# Substitutions in a minibinder against very short patch repair endonuclease

The target is bacterial very short patch repair endonuclease.

Target sequence: MRHVPSEQKSRMMSWVRTKGTAPELALRSALHSAGIRFRLHRKDLPGKPDIVLPKYNSVIFVHGCFWHHHEGCIKSRMPKTNIEFWQDKIAANIKRDKSNQDDLEKMGWQVLVVWECDIKKNVQEVANQITLTLAKLQS

Starting binder: NEEIEYLIDYAKVLIEYAEEQIEQMQEFMEELKENENIDDEVREMLIDELKENIDDFRVRLKFLKKYLKELEEELKNQ

Predicted complex (target, then binder):
Amino acid sequence: MRHVPSEQKSRMMSWVRTKGTAPELALRSALHSAGIRFRLHRKDLPGKPDIVLPKYNSVIFVHGCFWHHHEGCIKSRMPKTNIEFWQDKIAANIKRDKSNQDDLEKMGWQVLVVWECDIKKNVQEVANQITLTLAKLQS
Amino acid sequence: NEEIEYLIDYAKVLIEYAEEQIEQMQEFMEELKENENIDDEVREMLIDELKENIDDFRVRLKFLKKYLKELEEELKNQ
Repeated sequence: MRHVPSEQKSRMMSWVRTKGTAPELALRSALHSAGIRFRLHRKDLPGKPDIVLPKYNSVIFVHGCFWHHHEGCIKSRMPKTNIEFWQDKIAANIKRDKSNQDDLEKMGWQVLVVWECDIKKNVQEVANQITLTLAKLQS
Repeated sequence: NEEIEYLIDYAKVLIEYAEEQIEQMQEFMEELKENENIDDEVREMLIDELKENIDDFRVRLKFLKKYLKELEEELKNQ
């Protein structure tokens, strides 16, 4: 009586990182308020960074804490069931993140990673830290 | 049985994530309406994008809840 999943399984399993999440939009708003010019969604860059800062040769990834395993974060805890499945899923994401970061750095980009939990806690502090980092690169 | 259980667990994780995103987007929309430090054009653009993303998550949420119910029934019948 077991049904082989088809279109529904494929659709669910292919659910890729969603662009325009609440943390991403909040950070974009805070950066805009700080006077930072940026571009969005450069499909031609490894990993398709959420925010691209050409003036600073920098890109920003806004990482979901669970999907990208934010070490030490309560939101990155693994489900207690199906542990091997989840470990494999998360490990593949971490490997892809590292590969994308390496590729971007070889192309001359600085890669900044910000976590959604940090944005939710204090988006202005995250934006301030980004601004300070970018100011160092300008000098 | 193992595949169905994995799919159930995966669907539950995605449902929780989608519900959290909708809630956060709604809260952010309320903040934008009261933010005096943002241009009206930028505020309107962000609100429109939030509305589109909420609708997308709602469509995904409806699909996931329906699929989860089907998976749970399939597991029960084994």

All structures and binding changes here are computed predictions, not experimental observations.

## 1. R60V

Mutant R60V has weaker predicted binding than the parent, the best design so far. In the binder's second helix, R60 lies against target W15 and hydrogen-bonds to target T18. Valine is short and has no side-chain donor, so it probably fills neither role. The mutant cannot be placed reliably and is dropped.

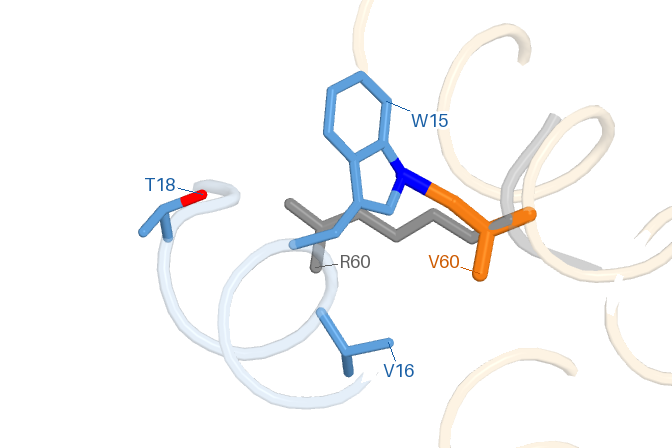
R60V near target W15, V16 and T18, with the old side chain gray, the new one orange and target residues blue. Each close-up shows one of several predicted models, with close polar atoms joined by dashes; the discussion ignores those that don't recur across predictions.

## 2. E20W

The E20W mutant is predicted to bind about as well as the parent. In the first helix, E20 only grazes target K75, whereas tryptophan spreads across target P23, K75 and E116. Other contacts shift, and binder D9 loses its hydrogen bond to target W86. Gains and losses may cancel, and the parent stays.

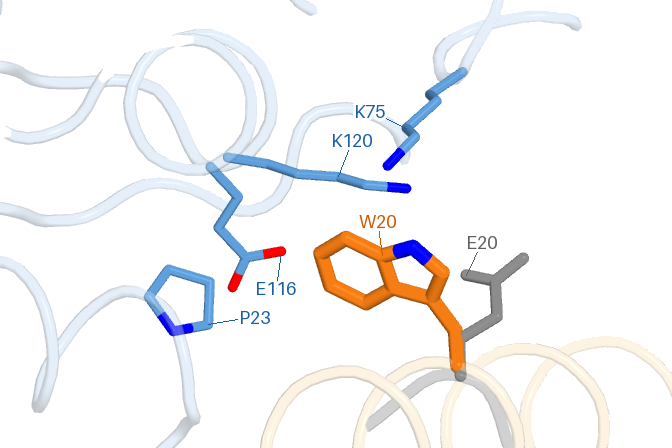
E20W with target P23, K75, E116 and K120.

## 3. L7V

Consider L7V, which tends to leave predicted binding alone. First-helix L7 touches target K9, M12 and M13, while the shorter valine reaches only K9. The methionine contacts seem dispensable at this position. The parent is retained.

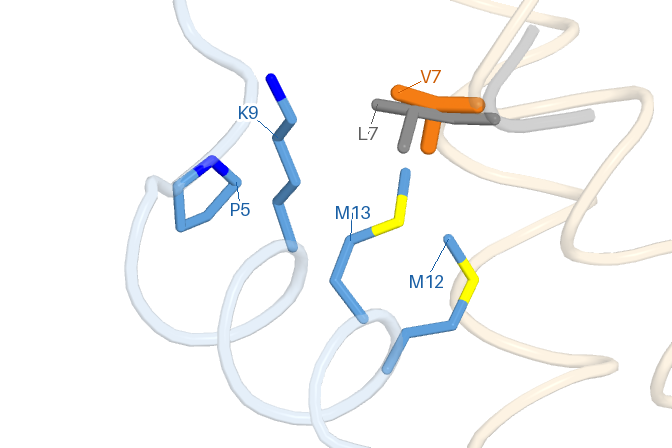
L7V with target P5, K9, M12 and M13.

## 4. L46G

L46G is predicted to disfavor complex formation and is discarded. Second-helix L46 only brushes target L25 and S29, yet the mutant has no dependable docked structure. Glycine removes the side chain and tends to destabilize helices, so the cost may lie partly in the binder's own fold.

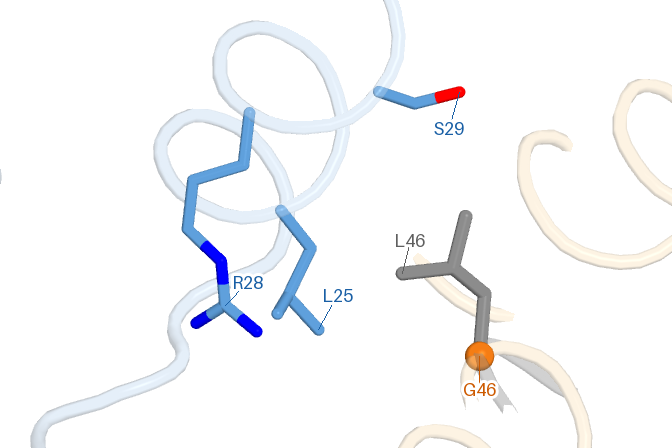
L46G with target L25, R28 and S29.

## 5. V13I

For V13I, predicted binding is higher. First-helix V13 sits against target W67 and W86, and isoleucine keeps both while reaching target F66. The extra methylene plausibly fills this aromatic patch better. Binder Y17 also gains a hydrogen bond to target E116, although binder L14 and F57 lose touch with target W15. This mutant becomes the parent.

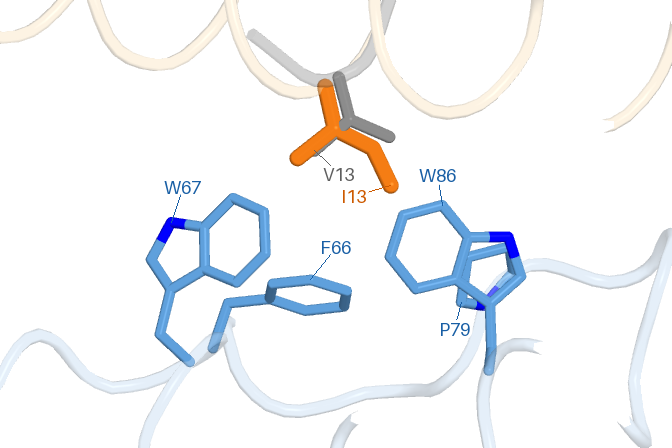
V13I with target F66, W67, P79 and W86.

## 6. R60V

R60V, now on the I13 background, is expected to leave the binder holding the target less tightly. Again no trustworthy complex emerges once arginine's contact with target W15 and hydrogen bond to target T18 are removed. I13 apparently cannot compensate, and R60 stays.

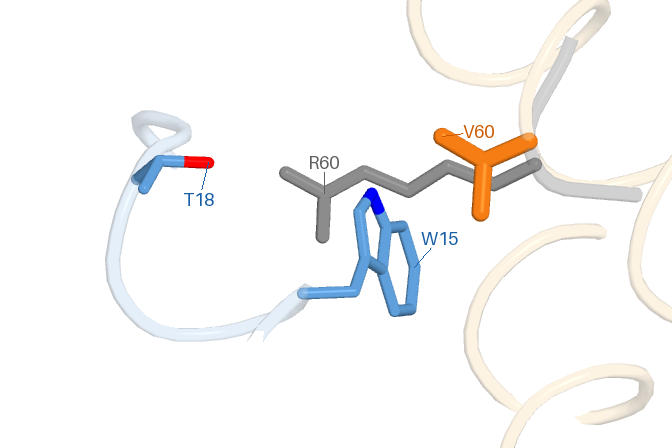
R60V with target W15 and T18.

## 7. L14V/Q24Y/L71F/Q78L

For mutant L14V/Q24Y/L71F/Q78L, the prediction is greatly weakened binding. In the parent's first helix, L14 touches target M12 and W67, and Q24 touches target K120. Binder L71 and Q78 make no lasting target contact. Shortening L14 or crowding position 24 could be responsible, but the mutant's placement is too uncertain to tell. It is dropped.

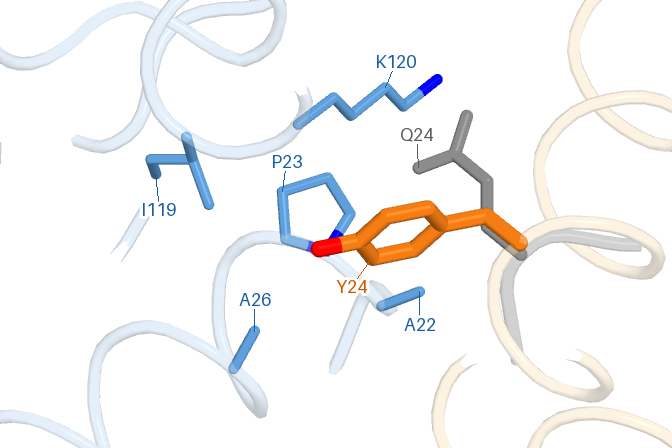
Q24Y with target A22, P23, A26, I119 and K120.

## 8. L46Y

The L46Y mutant is predicted to bind far better. Where leucine barely reaches target L25 and S29, tyrosine rests against target R28 and S29 and hydrogen-bonds to the R28 backbone. Together with the glycine result, this suggests that the site rewards a side chain long enough to bridge the gap, here with a polar tip. Y46 joins I13 in the parent.

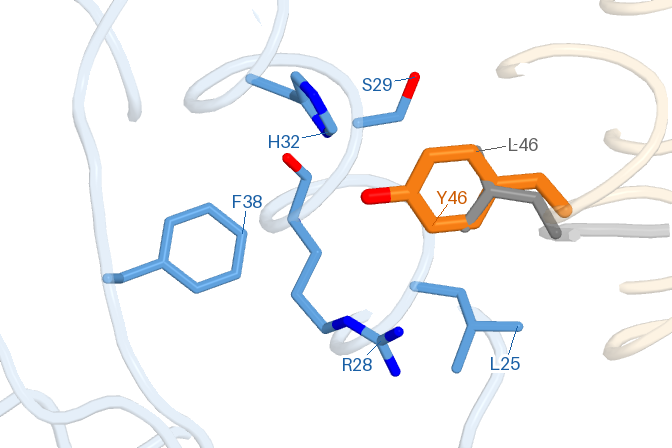
L46Y with target L25, R28, S29, H32 and F38.

## 9. E3I/E5P/R60H/L64S

Consider E3I/E5P/R60H/L64S, which sharply worsens predicted binding. Binder position 3 trades a salt bridge with target K9 for contact with target F85. H60 keeps target W15 but loses the hydrogen bond to target T18, and S64 keeps target M12 but loses W15. Binder P5 gains a backbone hydrogen bond to target N82, though proline may strain the first helix. No single cause is isolated, and the parent stays.

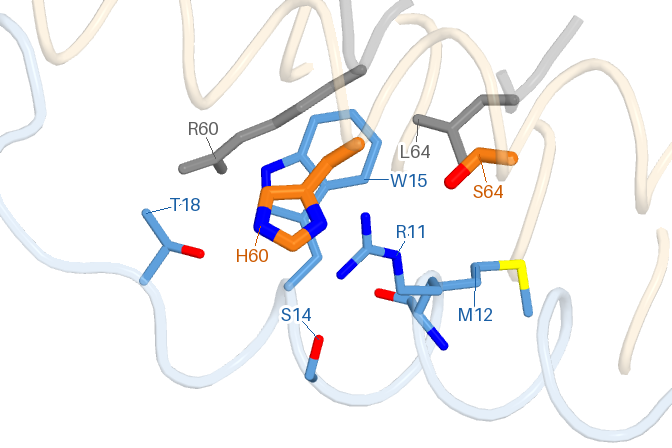
R60H and L64S with target R11, M12, S14, W15 and T18.

## 10. E5M/Y6W/F57L/E74A

E5M/Y6W/F57L/E74A is predicted to strongly disfavor complex formation. Binder W6 adds target M13 and N82 to tyrosine's contact with F85, while M5, like glutamate, only skims N82. Binder L57 settles against target T18, which phenylalanine hardly reached, and A74 gives up target H3. Binder Y10 and L14 lose target V16 but gain other neighbors. These mixed changes do not explain so large a drop. The mutant is discarded.

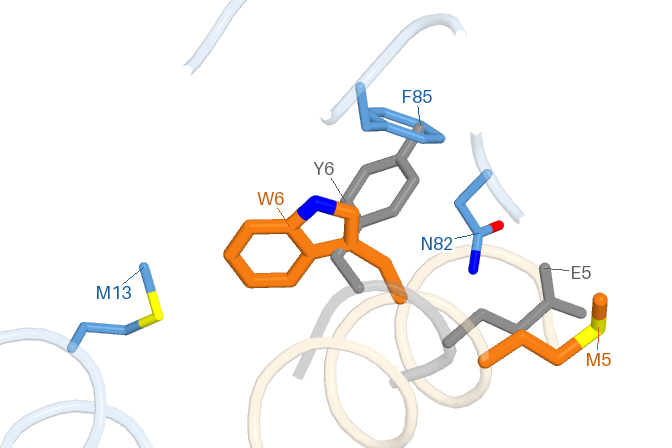
Y6W and E5M with target M13, N82 and F85.

## 11. Y67F

For Y67F, predicted binding is steady. Either ring at this second-helix position lies against target Q8, K9 and M12, and phenylalanine also reaches target V4. The hydroxyl appears to contribute little. The parent keeps Y67.

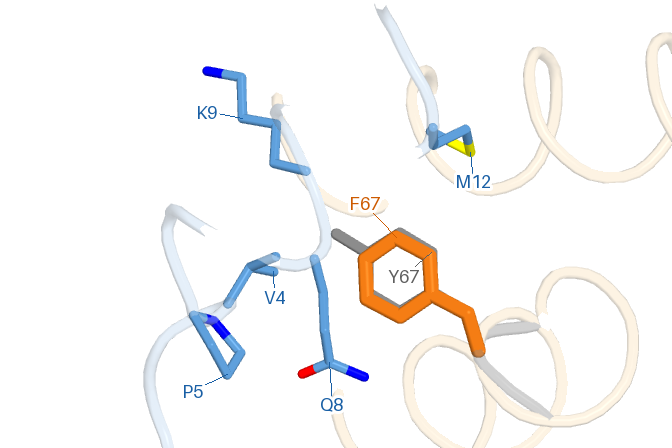
Y67F with target V4, P5, Q8, K9 and M12.

## 12. E2K/F28L

E2K/F28L is expected to leave the binder gripping the target more tightly. Neither residue at binder position 2 holds a target contact, and first-helix L28 meets target L25 and A26 just as phenylalanine does. The contacts do not explain the gain, and neither substitution can be credited alone. Both enter the parent.

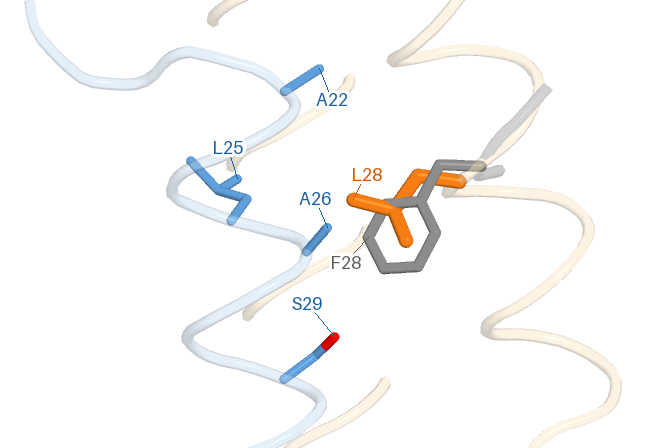
F28L with target A22, L25, A26 and S29.

## 13. E5R/D9P/L28V/L64P

Mutant E5R/D9P/L28V/L64P has greatly weakened predicted binding. Binder D9 hydrogen-bonds to target T81, N82 and W86, and proline loses all of these bonds. Binder V28 loses target L25, P64 loses target M12, and R5 remains marginal at target N82. A proline within each helix probably also disturbs the fold, but the effects cannot be separated. The parent stands.

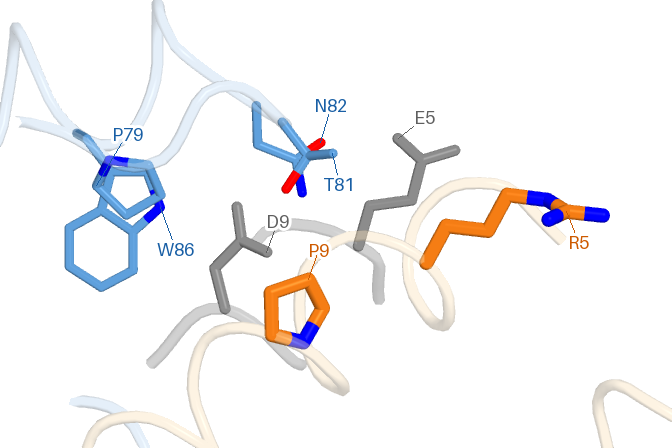
D9P and E5R with target P79, T81, N82 and W86.

## 14. D9E

The D9E mutant is predicted to bind worse. Glutamate preserves the hydrogen bonds to target T81, N82 and W86, but binder I13 loses target W67, L14 loses target V16 and Y17 loses target T21. The longer side chain may keep its partners by nudging the first helix out of place. D9 stays.

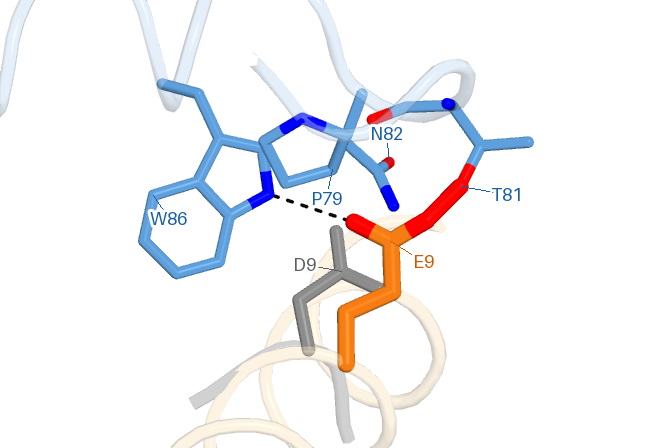
D9E with target P79, T81, N82 and W86.

## 15. E74M

Consider E74M, which leaves predicted binding about the same. Near the end of the second helix, E74 has no persistent partner in this parent, and methionine only grazes target M1 and P5. Such glancing contact probably buries little surface. The substitution is not kept.

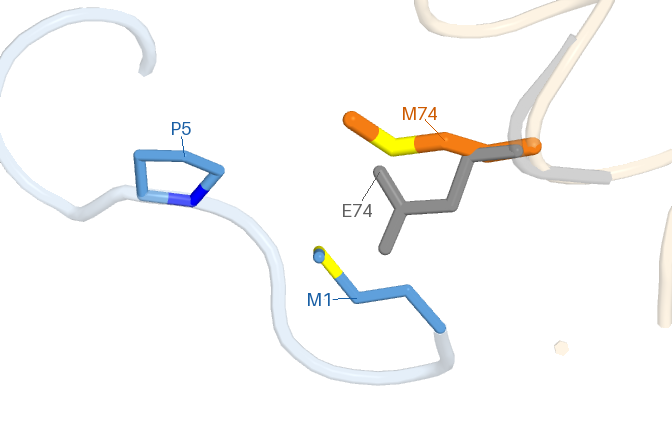
E74M with target M1 and P5.

## 16. I4L/L64N

I4L/L64N is predicted to disfavor complex formation. Binder position 4 stays off the target with either side chain. L64 spans target M12 and W15, whereas asparagine retains only W15, and binder L7 also loses M12. A polar amide on this hydrophobic patch is the likelier cause, though it is not tested alone. The parent is unchanged.

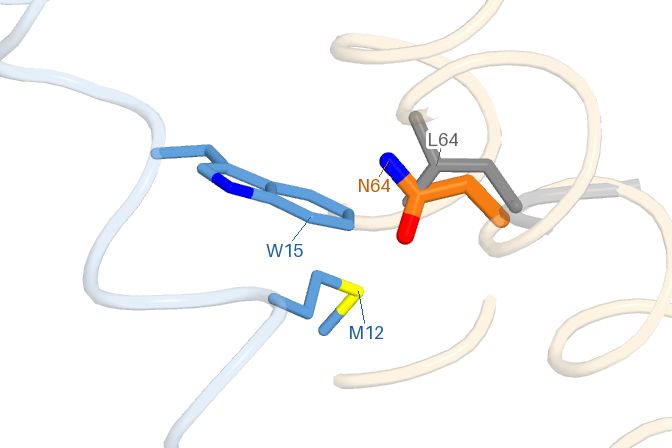
L64N with target M12 and W15.

## 17. A11L

For A11L, predicted binding is much lower. First-helix A11 scarcely touches target M12, and leucine makes fuller contact. However, binder D9 loses its hydrogen bond to target W86, and binder Y17 no longer lies against target T21 and E116. The added bulk may displace the helix, costing more than it gains. A11 stays.

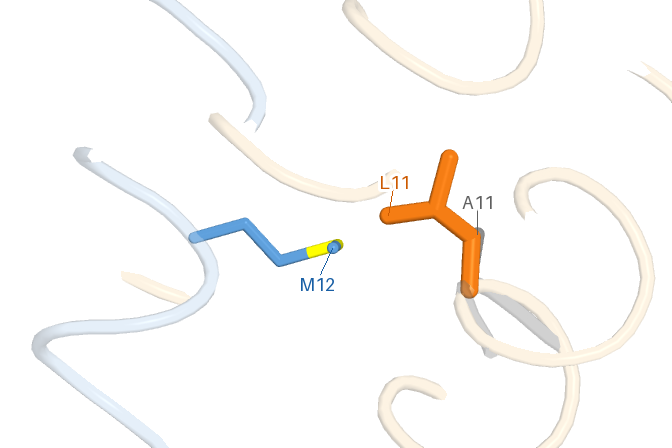
A11L with target M12.

## 18. Y6I/Q24D/M25F/I38L

Y6I/Q24D/M25F/I38L is expected to leave the binder holding the target more tightly. Binder D24 adds a salt bridge to glutamine's contact with target K120. In the binder's loop, L38 nestles against target H32 and S33, where isoleucine only brushed S29 and S33. Binder I6 retains target N82 and F85, F25 retains target T21 and A22, and K2 gains a hydrogen bond to N82. The charge pair and closer loop are plausible contributors, but neither is isolated. All four substitutions are kept.

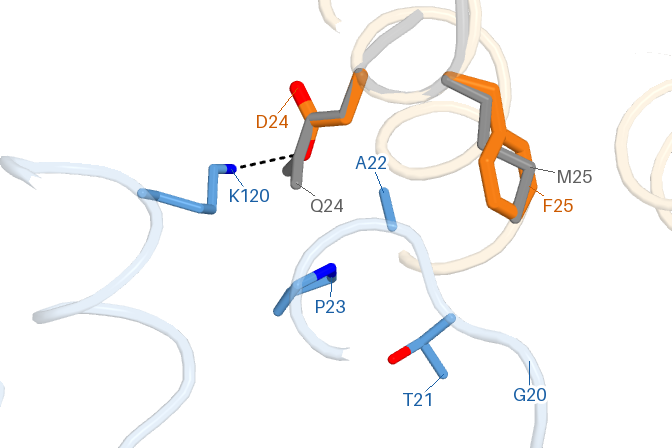
M25F and Q24D with target G20, T21, A22, P23 and K120.

## The resulting design

The best design carries E2K/Y6I/V13I/Q24D/M25F/F28L/I38L/L46Y. Its predicted binding is far better than that of the starting binder, and its interface is modelled with confidence.

Final binder: NKEIEILIDYAKILIEYAEEQIEDFQELMEELKENENLDDEVREMYIDELKENIDDFRVRLKFLKKYLKELEEELKNQ

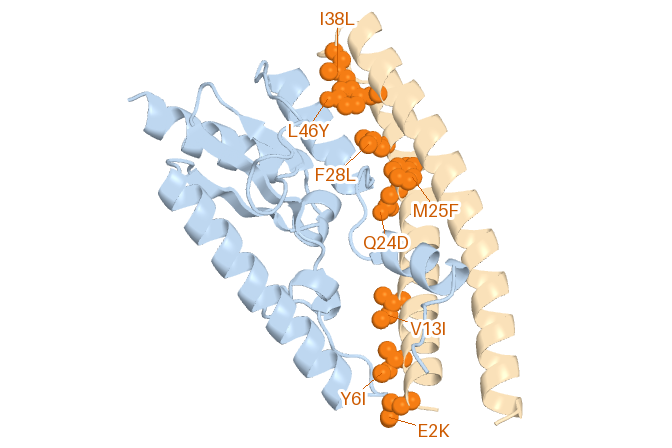
The whole final complex, with the target pale blue, the binder pale orange and side chains that differ from the start as orange spheres.

## What the predictions favor

On the binder's first helix, the predictions favor close hydrophobic fit. Binder I13 suits the aromatic patch of target F66, W67 and W86, beside binder Y10, which contacts this region but is never varied. Position 9 favors a short carboxylate for target T81, N82 and W86, and position 11 favors alanine over leucine.

On the second helix, Y46 gives the largest predicted gain from a single substitution. In the final model it meets target R28, S29 and H32, hydrogen-bonding to H32 and the R28 backbone. Position 60 favors arginine, which reaches both target W15 and T18. Position 64 appears to need a hydrophobic side chain spanning target M12 and W15, although its replacements all come with other substitutions.

Similarly indirect evidence supports binder D24 opposite target K120, L28 against target L25 and A26, and L38 against target H32 and S33. Binder positions 7, 20, 67 and 74 tolerate the single substitutions tried.

The predictions argue against shortening binder R60, placing glycine at 46, lengthening D9 or enlarging A11, and less directly against helix prolines or polar residues at 64. Added contact alone is no guide, since a larger side chain can gain a neighbor while predicted binding falls.